The starting design was a 90-residue helical minibinder against a CENP-V/GFA domain-containing protein from Venturiales.

Target: MPESKTYTGGCHCGANKFSIPISPPLDSPEQNLMNCNCSICARNGYIFIFTSEDAFDWKSGGFSSMTEYKFKTGKFKHYFCPTCGTSVCVNAEGMGVGLNVRTIDDIDVGSLKITKTYDGKSI

Starting binder: GKHLSALRKQQYYPQYMPAFMFQQYDEMFEYYLKKHGLENASEEEREKAEEEFYRLLREFFEKFFEENFTPENEEDEFFEEFKREFRKYI

Predicted starting complex, target first:
Amino acid sequence: MPESKTYTGGCHCGANKFSIPISPPLDSPEQNLMNCNCSICARNGYIFIFTSEDAFDWKSGGFSSMTEYKFKTGKFKHYFCPTCGTSVCVNAEGMGVGLNVRTIDDIDVGSLKITKTYDGKSI
Amino acid sequence: GKHLSALRKQQYYPQYMPAFMFQQYDEMFEYYLKKHGLENASEEEREKAEEEFYRLLREFFEKFFEENFTPENEEDEFFEEFKREFRKYI
């Protein structure tokens, strides 16, 4: 079983802050980070790790404190802080969460390995 | 048995299900609509179809994952096999 590492993160202003265990750690070669080229992901610079809603330990705010924006079929809801605009995650209504790794504290995003690029521009 | 399934679900399932949702959902829902003659359905009919599709997807993915996943699976291969079997189901 790969080790778990607990990370903190959240929006810039701190209204929505979380602690979350991630296994394997973000910099593990077994971790699967996804980049998406669809228009909302490109504008927000999303790099996703996939997790569950239950994994978040919200220290402030949470899903109910952020603004949700429905995209695509309506089953995908983008969450961002209404105060500072930070794009935190996408919730696939009960089927899991794509967390934007750019919101995680104290990591070197540029050193992370993106193992998959999703073509969300769809042909 | 059961404890192995729970460990597998706790360890890998929380990442696989959303990865599928973000990569494969649209393709599969379009397939579902076409198969059921709903490409031109009203907004209301489409919404009802999506609720049913979503329920089927959730049930089938959980069962398929539990029955077929091993740590040695390549994600892309796993998703292709899932899609092949799920198409038969819906």
């Amino acid at each position: 079983m790969p080790e778990s590492k607990t990370y903190t993160g959240g929006c810039h202003c701190g209204a929505n802050k979380f602690s979350i265990p991630i296994s394997p750690p973000l910099d593990s070669p077994e971790q699967n980070l996804m980049n998406c080229n669809c228009s909302i992901c490109a504008r927000n610079g999303y790099i996703f790790i996939f997790t569950s809603e239950d994994a978040f330990d919200w220290k402030s705010g949470g899903f109910s404190s952020m603004t949700e924006y429905k995209f695509k079929t309506g089953k995908f809801k983008h969450y961002f802080c209404p105060t500072c605009g930070t794009s935190v995650c996408v919730n696939a209504e009960g089927m899991g969460v794509g967390l934007n790794v750019r919101t995680i504290d104290d990591i070197d995003v540029g050193s992370l390995k993106i193992t998959k690029t999703y073509d969300g521009k769809s042909i | 048995g059961k404890h192995l399934s729970a460990l597998r679900k706790q360890q890998y399932y929380p990442q696989y299900m959303p990865a599928f949702m973000f990569q494969q959902y649209d393709e599969m829902f379009e397939y579902y609509l076409k198969k059921h003659g709903l490409e031109n359905a009203s907004e209301e009919e489409r919404e009802k179809a999506e609720e049913e599709f979503y329920r089927l997807l959730r049930e089938f993915f959980e069962k398929f994952f539990e029955e077929n996943f091993t740590p040695e699976n390549e994600e892309d291969e796993f998703f292709e096999e899932f899609k092949r079997e799920f198409r038969k189901y819906i």

The binder's first helix lay across the target's strands, with Pro18, Met21 and Phe22 covering a hydrophobic patch around target Phe50, Phe76, Val90 and Ala92. The second helix met target Lys75 and Met95, and the third formed salt bridges to target Lys116. Every structure and outcome here was computed, not measured in an assay. Each variant was made from the best design so far, called the reference.

## Variant 1: P18K/E75M

Binder Pro18 touched target Phe50 and Gly96, and Glu75 paired with target Lys116. The complex with P18K/E75M was predicted to be looser than with the reference. No reliable pose emerged. Putting a charge on the hydrophobic patch and removing a salt bridge could each have hurt.

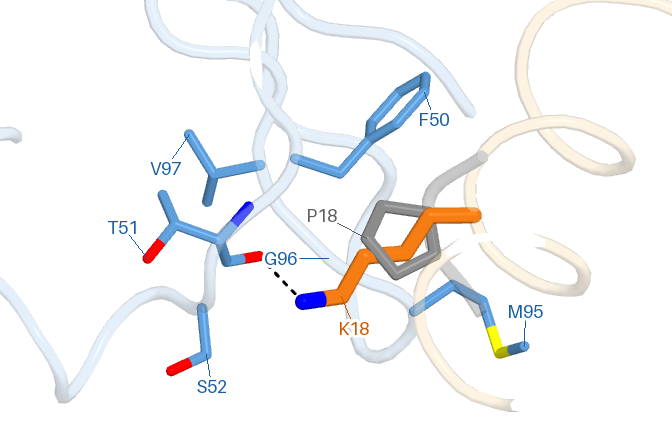
P18K near target Phe50, Met95 and Gly96, with the old side chain gray, the new one orange and target residues blue. Dashes in these pictures mark polar contacts in a single prediction; the discussion ignores those that don't recur across predictions.

## Variant 2: F22L/D26T

Binder Phe22 lay against target Phe50, Phe76, Val90 and Gly98, while Asp26 paired with target Lys72. When F22L/D26T was introduced, predicted binding weakened. The binder could not be placed with confidence, so the lost ring and the lost charge were both suspects.

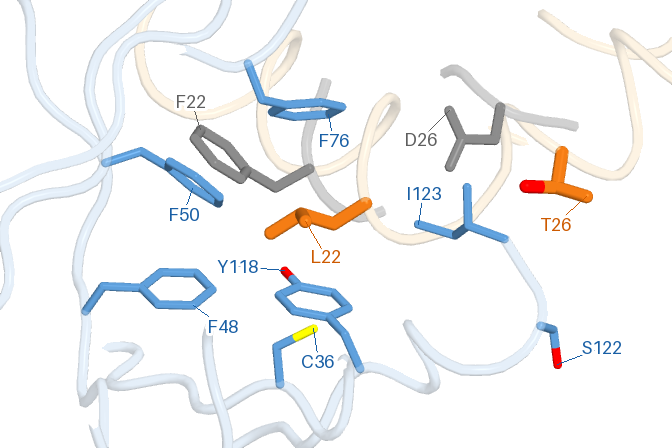
F22L/D26T near target Phe48, Phe50 and Phe76.

## Variant 3: P18F/A19S

Binder Pro18 and Ala19 both touched target Phe50. Versus the reference, P18F/A19S was expected to bind better, and it was carried forward. The pose shifted: Phe18 reached target Phe50, Phe76, Val90 and Ala92, Ser19 met target Tyr118, and Phe22 left target Phe50 and Val90. The new ring probably filled the patch better than proline, though neither mutation was tested alone.

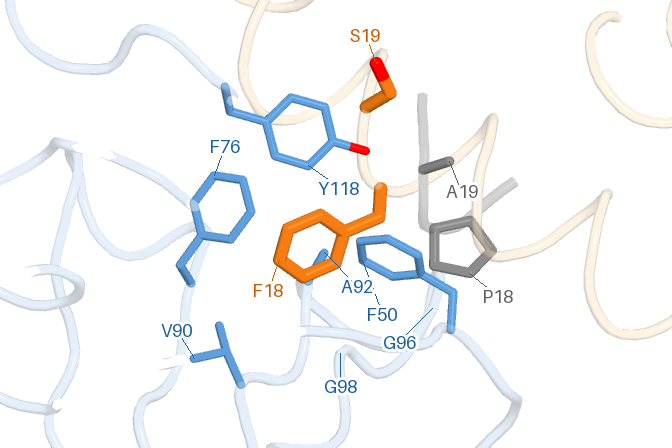
P18F/A19S with target Phe50, Phe76, Val90, Ala92 and Tyr118.

## Variant 4: S5N/F18I

Binder Ser5 hydrogen-bonded to target Glu3, and Phe18 occupied the hydrophobic patch. The S5N/F18I variant's modelled hold was looser than the reference's. Asn5 found no lasting partner, and Ile18 touched target Phe50, Gly96 and Val97 but missed Phe76, Val90 and Ala92. Isoleucine may have been too short to span the patch.

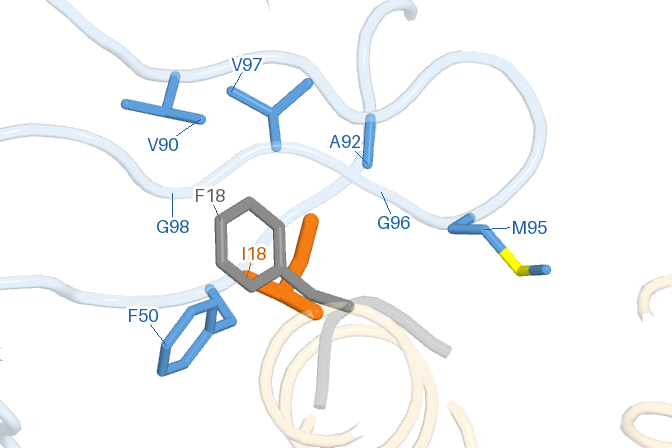
F18I with target Phe50, Gly96 and Val97.

## Variant 5: F18L/S19T

Binder Phe18 again sat in the patch, with Ser19 against target Tyr118. F18L/S19T produced roughly equivalent predicted binding, so the reference stayed. Leu18 contacted target Phe50, Ala92, Met95, Gly96 and Val97, and Thr19 hydrogen-bonded to target Tyr118. Either leucine was an adequate substitute, or that bond and Phe22's return to target Phe50 compensated.

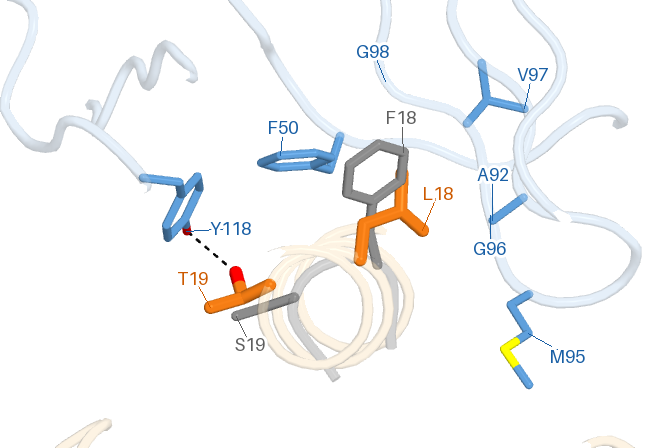
F18L/S19T with target Phe50, Ala92, Met95 and Tyr118.

## Variant 6: S19I

Binder Ser19 touched only target Tyr118. The computed effect of S19I was favorable, and it entered the reference. Ile19 contacted both target Phe50 and Tyr118, and binder Glu75 gained a hydrogen bond to that tyrosine. Here the credit belonged to a single mutation, presumably because a compact hydrocarbon suited the space between the two rings.

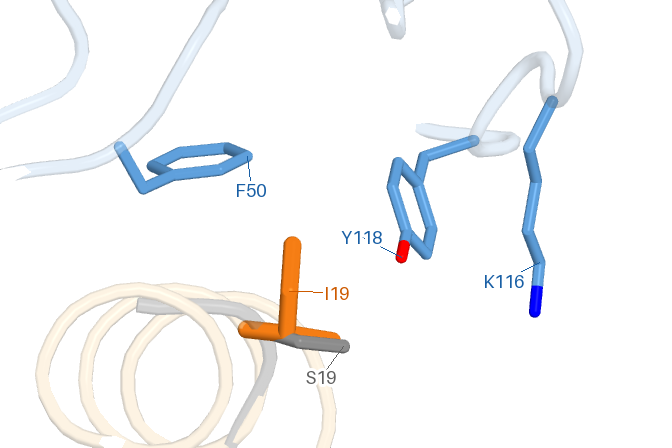
S19I with target Phe50, Lys116 and Tyr118.

## Variant 7: M17Y/F18T

Binder Met17 rested on target Met95, beside Phe18 in the patch. The complex bearing M17Y/F18T was predicted to be much looser. The pose moved, and although Tyr17 added target Ala92, Thr18 kept only target Phe50. A small polar residue probably left the patch underfilled.

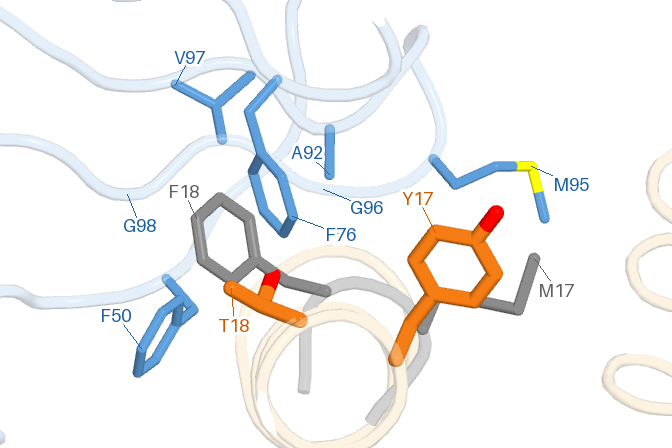
M17Y/F18T with target Phe50, Ala92 and Met95.

## Variant 8: Q11L/F22E

Binder Gln11 hydrogen-bonded to the backbone of target Ser23, and Phe22 now sat among target Cys36, Lys72, Phe76, Gly120 and Ile123. Introducing Q11L/F22E sharply weakened modelled binding. Leu11 touched target Pro24 but could not make the side-chain hydrogen bond. Glu22 retained only target Phe76 and Ile123, likely poor neighbors for a carboxylate.

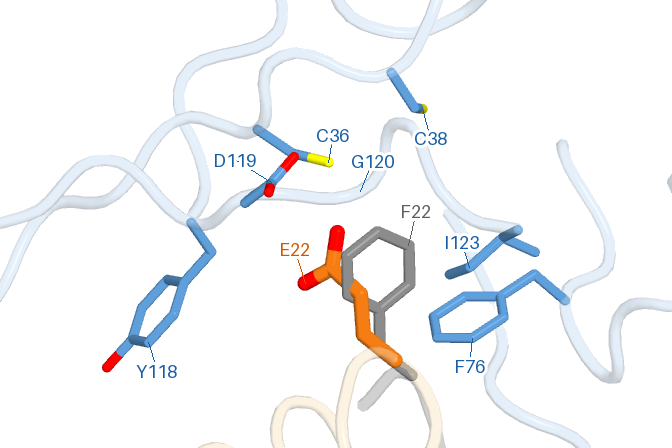
F22E with target Cys36, Phe76 and Ile123.

## Variant 9: M17R/E75Y

Binder Met17 touched target Met95, while Glu75 engaged target Lys116 and Tyr118. Versus the reference, M17R/E75Y was expected to bind worse. Arg17 hydrogen-bonded to the backbone of target Gly94 and Met95, but Tyr75 merely leaned on target Lys116. Losing the acid's salt bridge and hydrogen bond may have outweighed those gains.

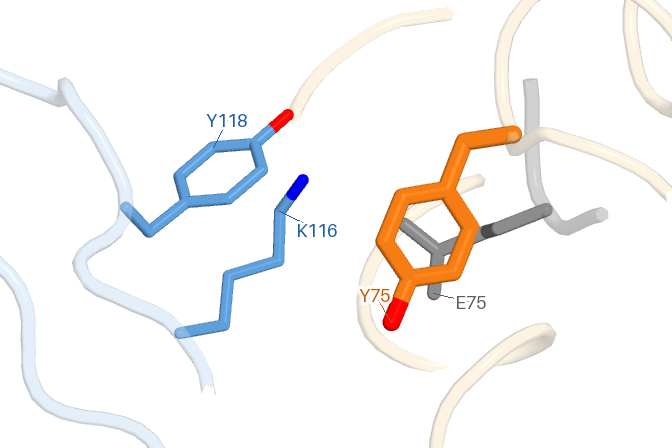
E75Y with target Lys116 and Tyr118.

## Variant 10: R58A/E75K

Binder Arg58 lay against target Met95, and Glu75 paired with target Lys116. The R58A/E75K variant's predicted hold was far looser. Ala58 hardly reached the methionine, and Lys75 made no stable contact. Reversing the charge opposite a target lysine was a plausible cause, alongside the lost packing.

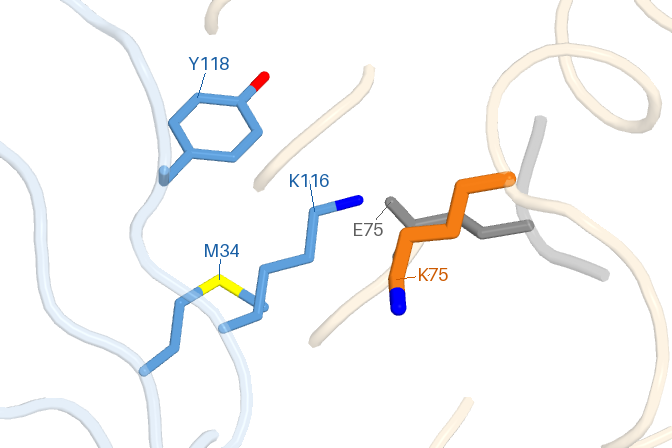
E75K near target Lys116 and Tyr118.

## Variant 11: Q11N/Y54I

Binder Gln11 bonded to target Ser23, and Tyr54 covered target Glu93 and Met95. Q11N/Y54I produced looser computed binding. Asn11 kept the hydrogen bond but lost the packing against the serine, and Ile54 touched only target Met95. Both smaller side chains apparently covered less surface.

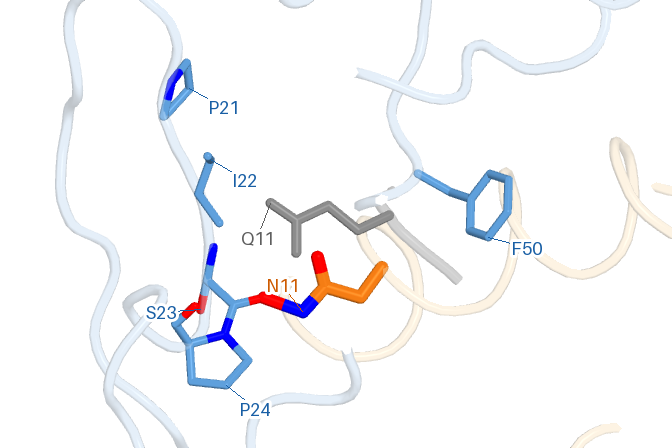
Q11N with target Ser23 and Pro24.

## Variant 12: R8Y/M21N

Binder Arg8 touched target Ser23 and Pro24 and paired with Glu30, while Met21 nestled among target Lys75, Phe76, Ala92 and Met95. The predicted effect of R8Y/M21N was strongly unfavorable. With no trustworthy pose, the cause remained uncertain, though a short amide seemed ill suited to methionine's greasy site.

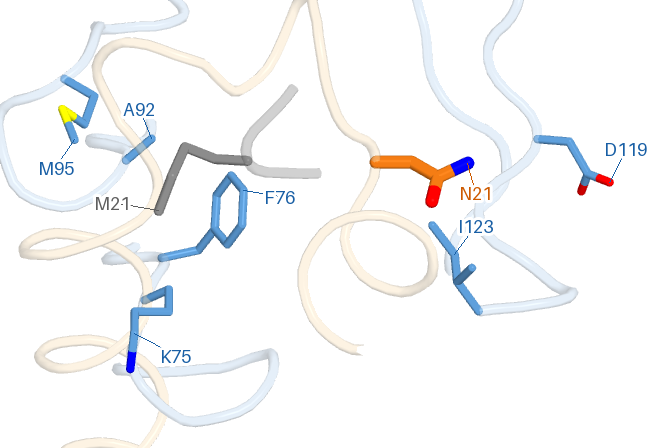
M21N, laid onto the earlier design's pose, near target Phe76, Ala92 and Met95.

## Variant 13: M21I/R58I

Binder Met21 and Arg58 both contacted target Met95. The complex with M21I/R58I was modelled as looser than with the reference. Both isoleucines kept that contact, but Ile21 traded target Lys75 and Ala92 for Lys72, and binder Ile19 and Phe22 lost contacts. Methionine's flexible, unbranched shape may have mattered as well as its hydrophobicity.

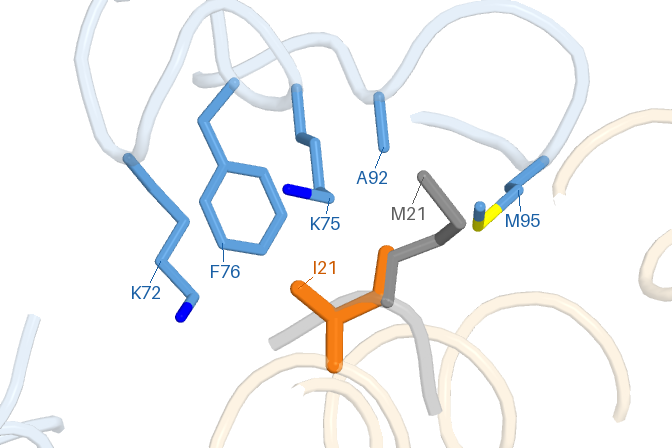
M21I with target Lys72, Phe76 and Met95.

## Variant 14: Q15L/I19K

Binder Gln15 touched target Met34 and Phe50, and Ile19 bridged target Phe50 and Tyr118. With Q15L/I19K introduced, predicted binding fell steeply. Leu15 kept only target Phe50, and Lys19 just grazed target Met34 and Tyr118. A charged side chain probably could not replace isoleucine's packing between the rings.

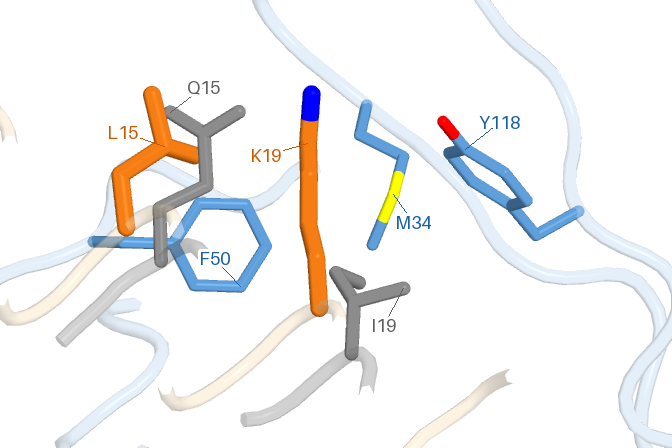
Q15L/I19K with target Met34, Phe50 and Tyr118.

## Variant 15: I19Y/L57M

Binder Ile19 lay between the same rings, and Leu57 only brushed target Met95. I19Y/L57M was expected to bind worse than the reference. Tyr19 left both rings for target Lys116, and Met57 had no consistent contact. Tyrosine was perhaps too bulky for the space.

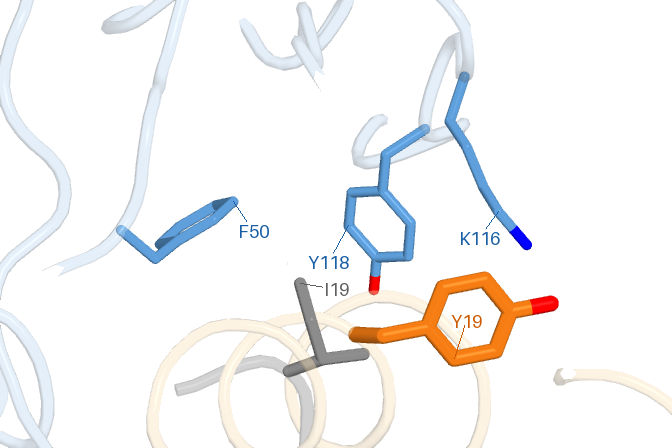
I19Y with target Phe50, Lys116 and Tyr118.

## Variant 16: R8H/E75R

Binder Arg8 and Glu75 formed salt bridges with target Glu30 and Lys116, respectively. The R8H/E75R variant's computed hold was much looser. His8 lost steady contact, and Arg75 put a positive charge close to target Lys116. Repulsion in place of attraction likely contributed, consistent with the E75K variant.

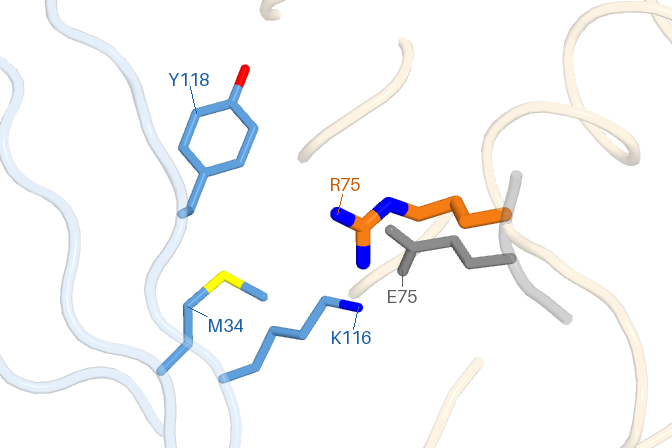
E75R near target Lys116 and Tyr118.

## Variant 17: R8Q/P14A

Binder Arg8 paired with target Glu30, and Pro14 touched target Thr51. R8Q/P14A produced tighter predicted binding and became the reference. Gln8 gave up the salt bridge and only skimmed target Ser23, so that bridge appeared dispensable. Ala14 reached target Phe50 as well as Thr51, and binder Gln10 hydrogen-bonded to target Ser52. Alanine, which has the backbone NH that proline lacks, may have let the helix settle closer.

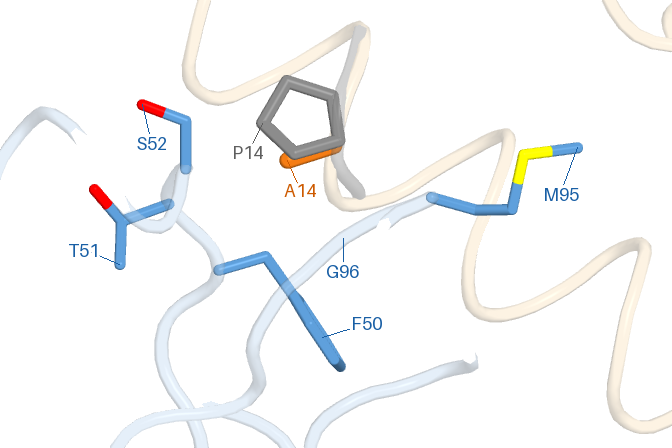
P14A with target Phe50, Thr51 and Ser52.

## Variant 18: F79A/F86L

Binder Phe79 and Phe86, in the third helix, had no persistent target contacts. The modelled effect of F79A/F86L was about neutral, and it was not kept. The replacements also stayed off the interface, which probably explained the result, although binder Asp76 regained a salt bridge to target Lys116.

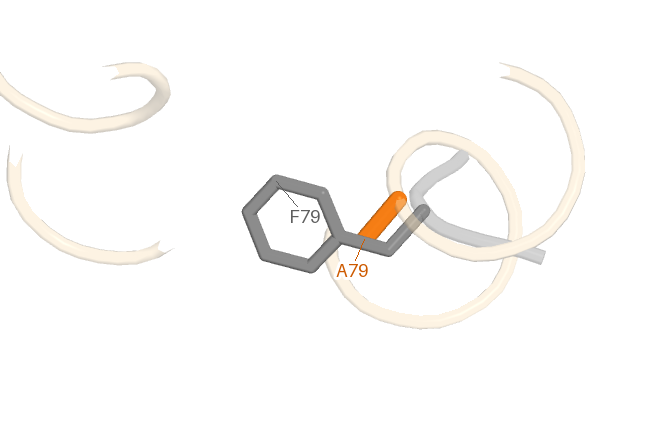
F79A, with no target residue close enough to be drawn.

## Variant 19: F22I/Y25W

Binder Phe22 sat among target Cys36, Lys72, Phe76, Gly120 and Ile123, and Tyr25 rested on target Lys75. The complex bearing F22I/Y25W was predicted to be looser. Ile22 kept only target Phe76. Trp25 still touched target Lys75, but binder Glu50 lost its salt bridge to that lysine. Isoleucine probably lacked the phenyl ring's reach.

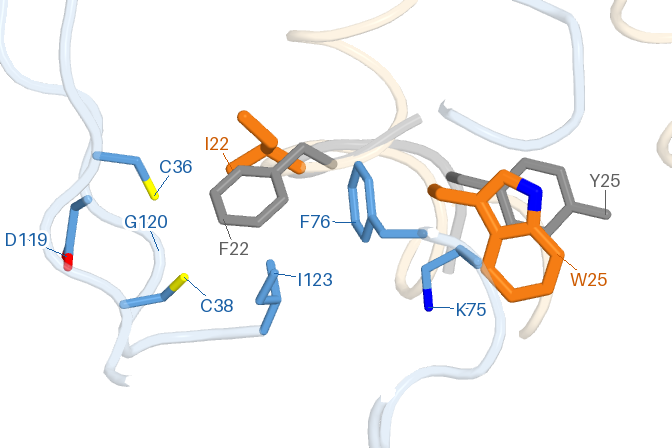
F22I/Y25W with target Cys36, Lys75, Phe76 and Ile123.

## What the predictions favor

The best design was variant 17, carrying R8Q/P14A/P18F/A19I relative to the start. It had a confidently modelled interface and was predicted to bind far better than the starting binder.

Final binder: GKHLSALQKQQYYAQYMFIFMFQQYDEMFEYYLKKHGLENASEEEREKAEEEFYRLLREFFEKFFEENFTPENEEDEFFEEFKREFRKYI

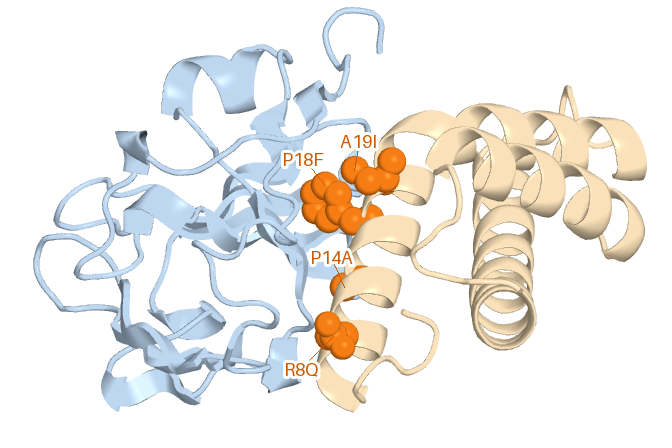
The final complex, target pale blue and binder pale orange, with side chains that differ from the start as orange spheres.

The predictions favored a hydrophobic face on the binder's first helix: phenylalanine, or possibly leucine, at 18 over target Phe50 and Ala92, isoleucine at 19 against target Tyr118, methionine at 21 beside target Met95, and phenylalanine at 22 between target Phe76 and Ile123. Alanine at 14 suited the approach to target Phe50, and Tyr54 and Arg58 added cover over target Met95.

Around that core, the best design kept binder Gln10 and Gln11 hydrogen-bonded to target Ser52 and Ser23, and acids at 26, 50 and 75 facing target Lys72, Lys75 and Lys116. Most mutations came in pairs, so individual preferences remained inferences. On that evidence, the things to avoid were charged or small polar residues at binder positions 18, 21 and 22, isoleucine at those same positions, lysine or a bulky ring at 19, and loss of the acid at 75, especially to a positive charge.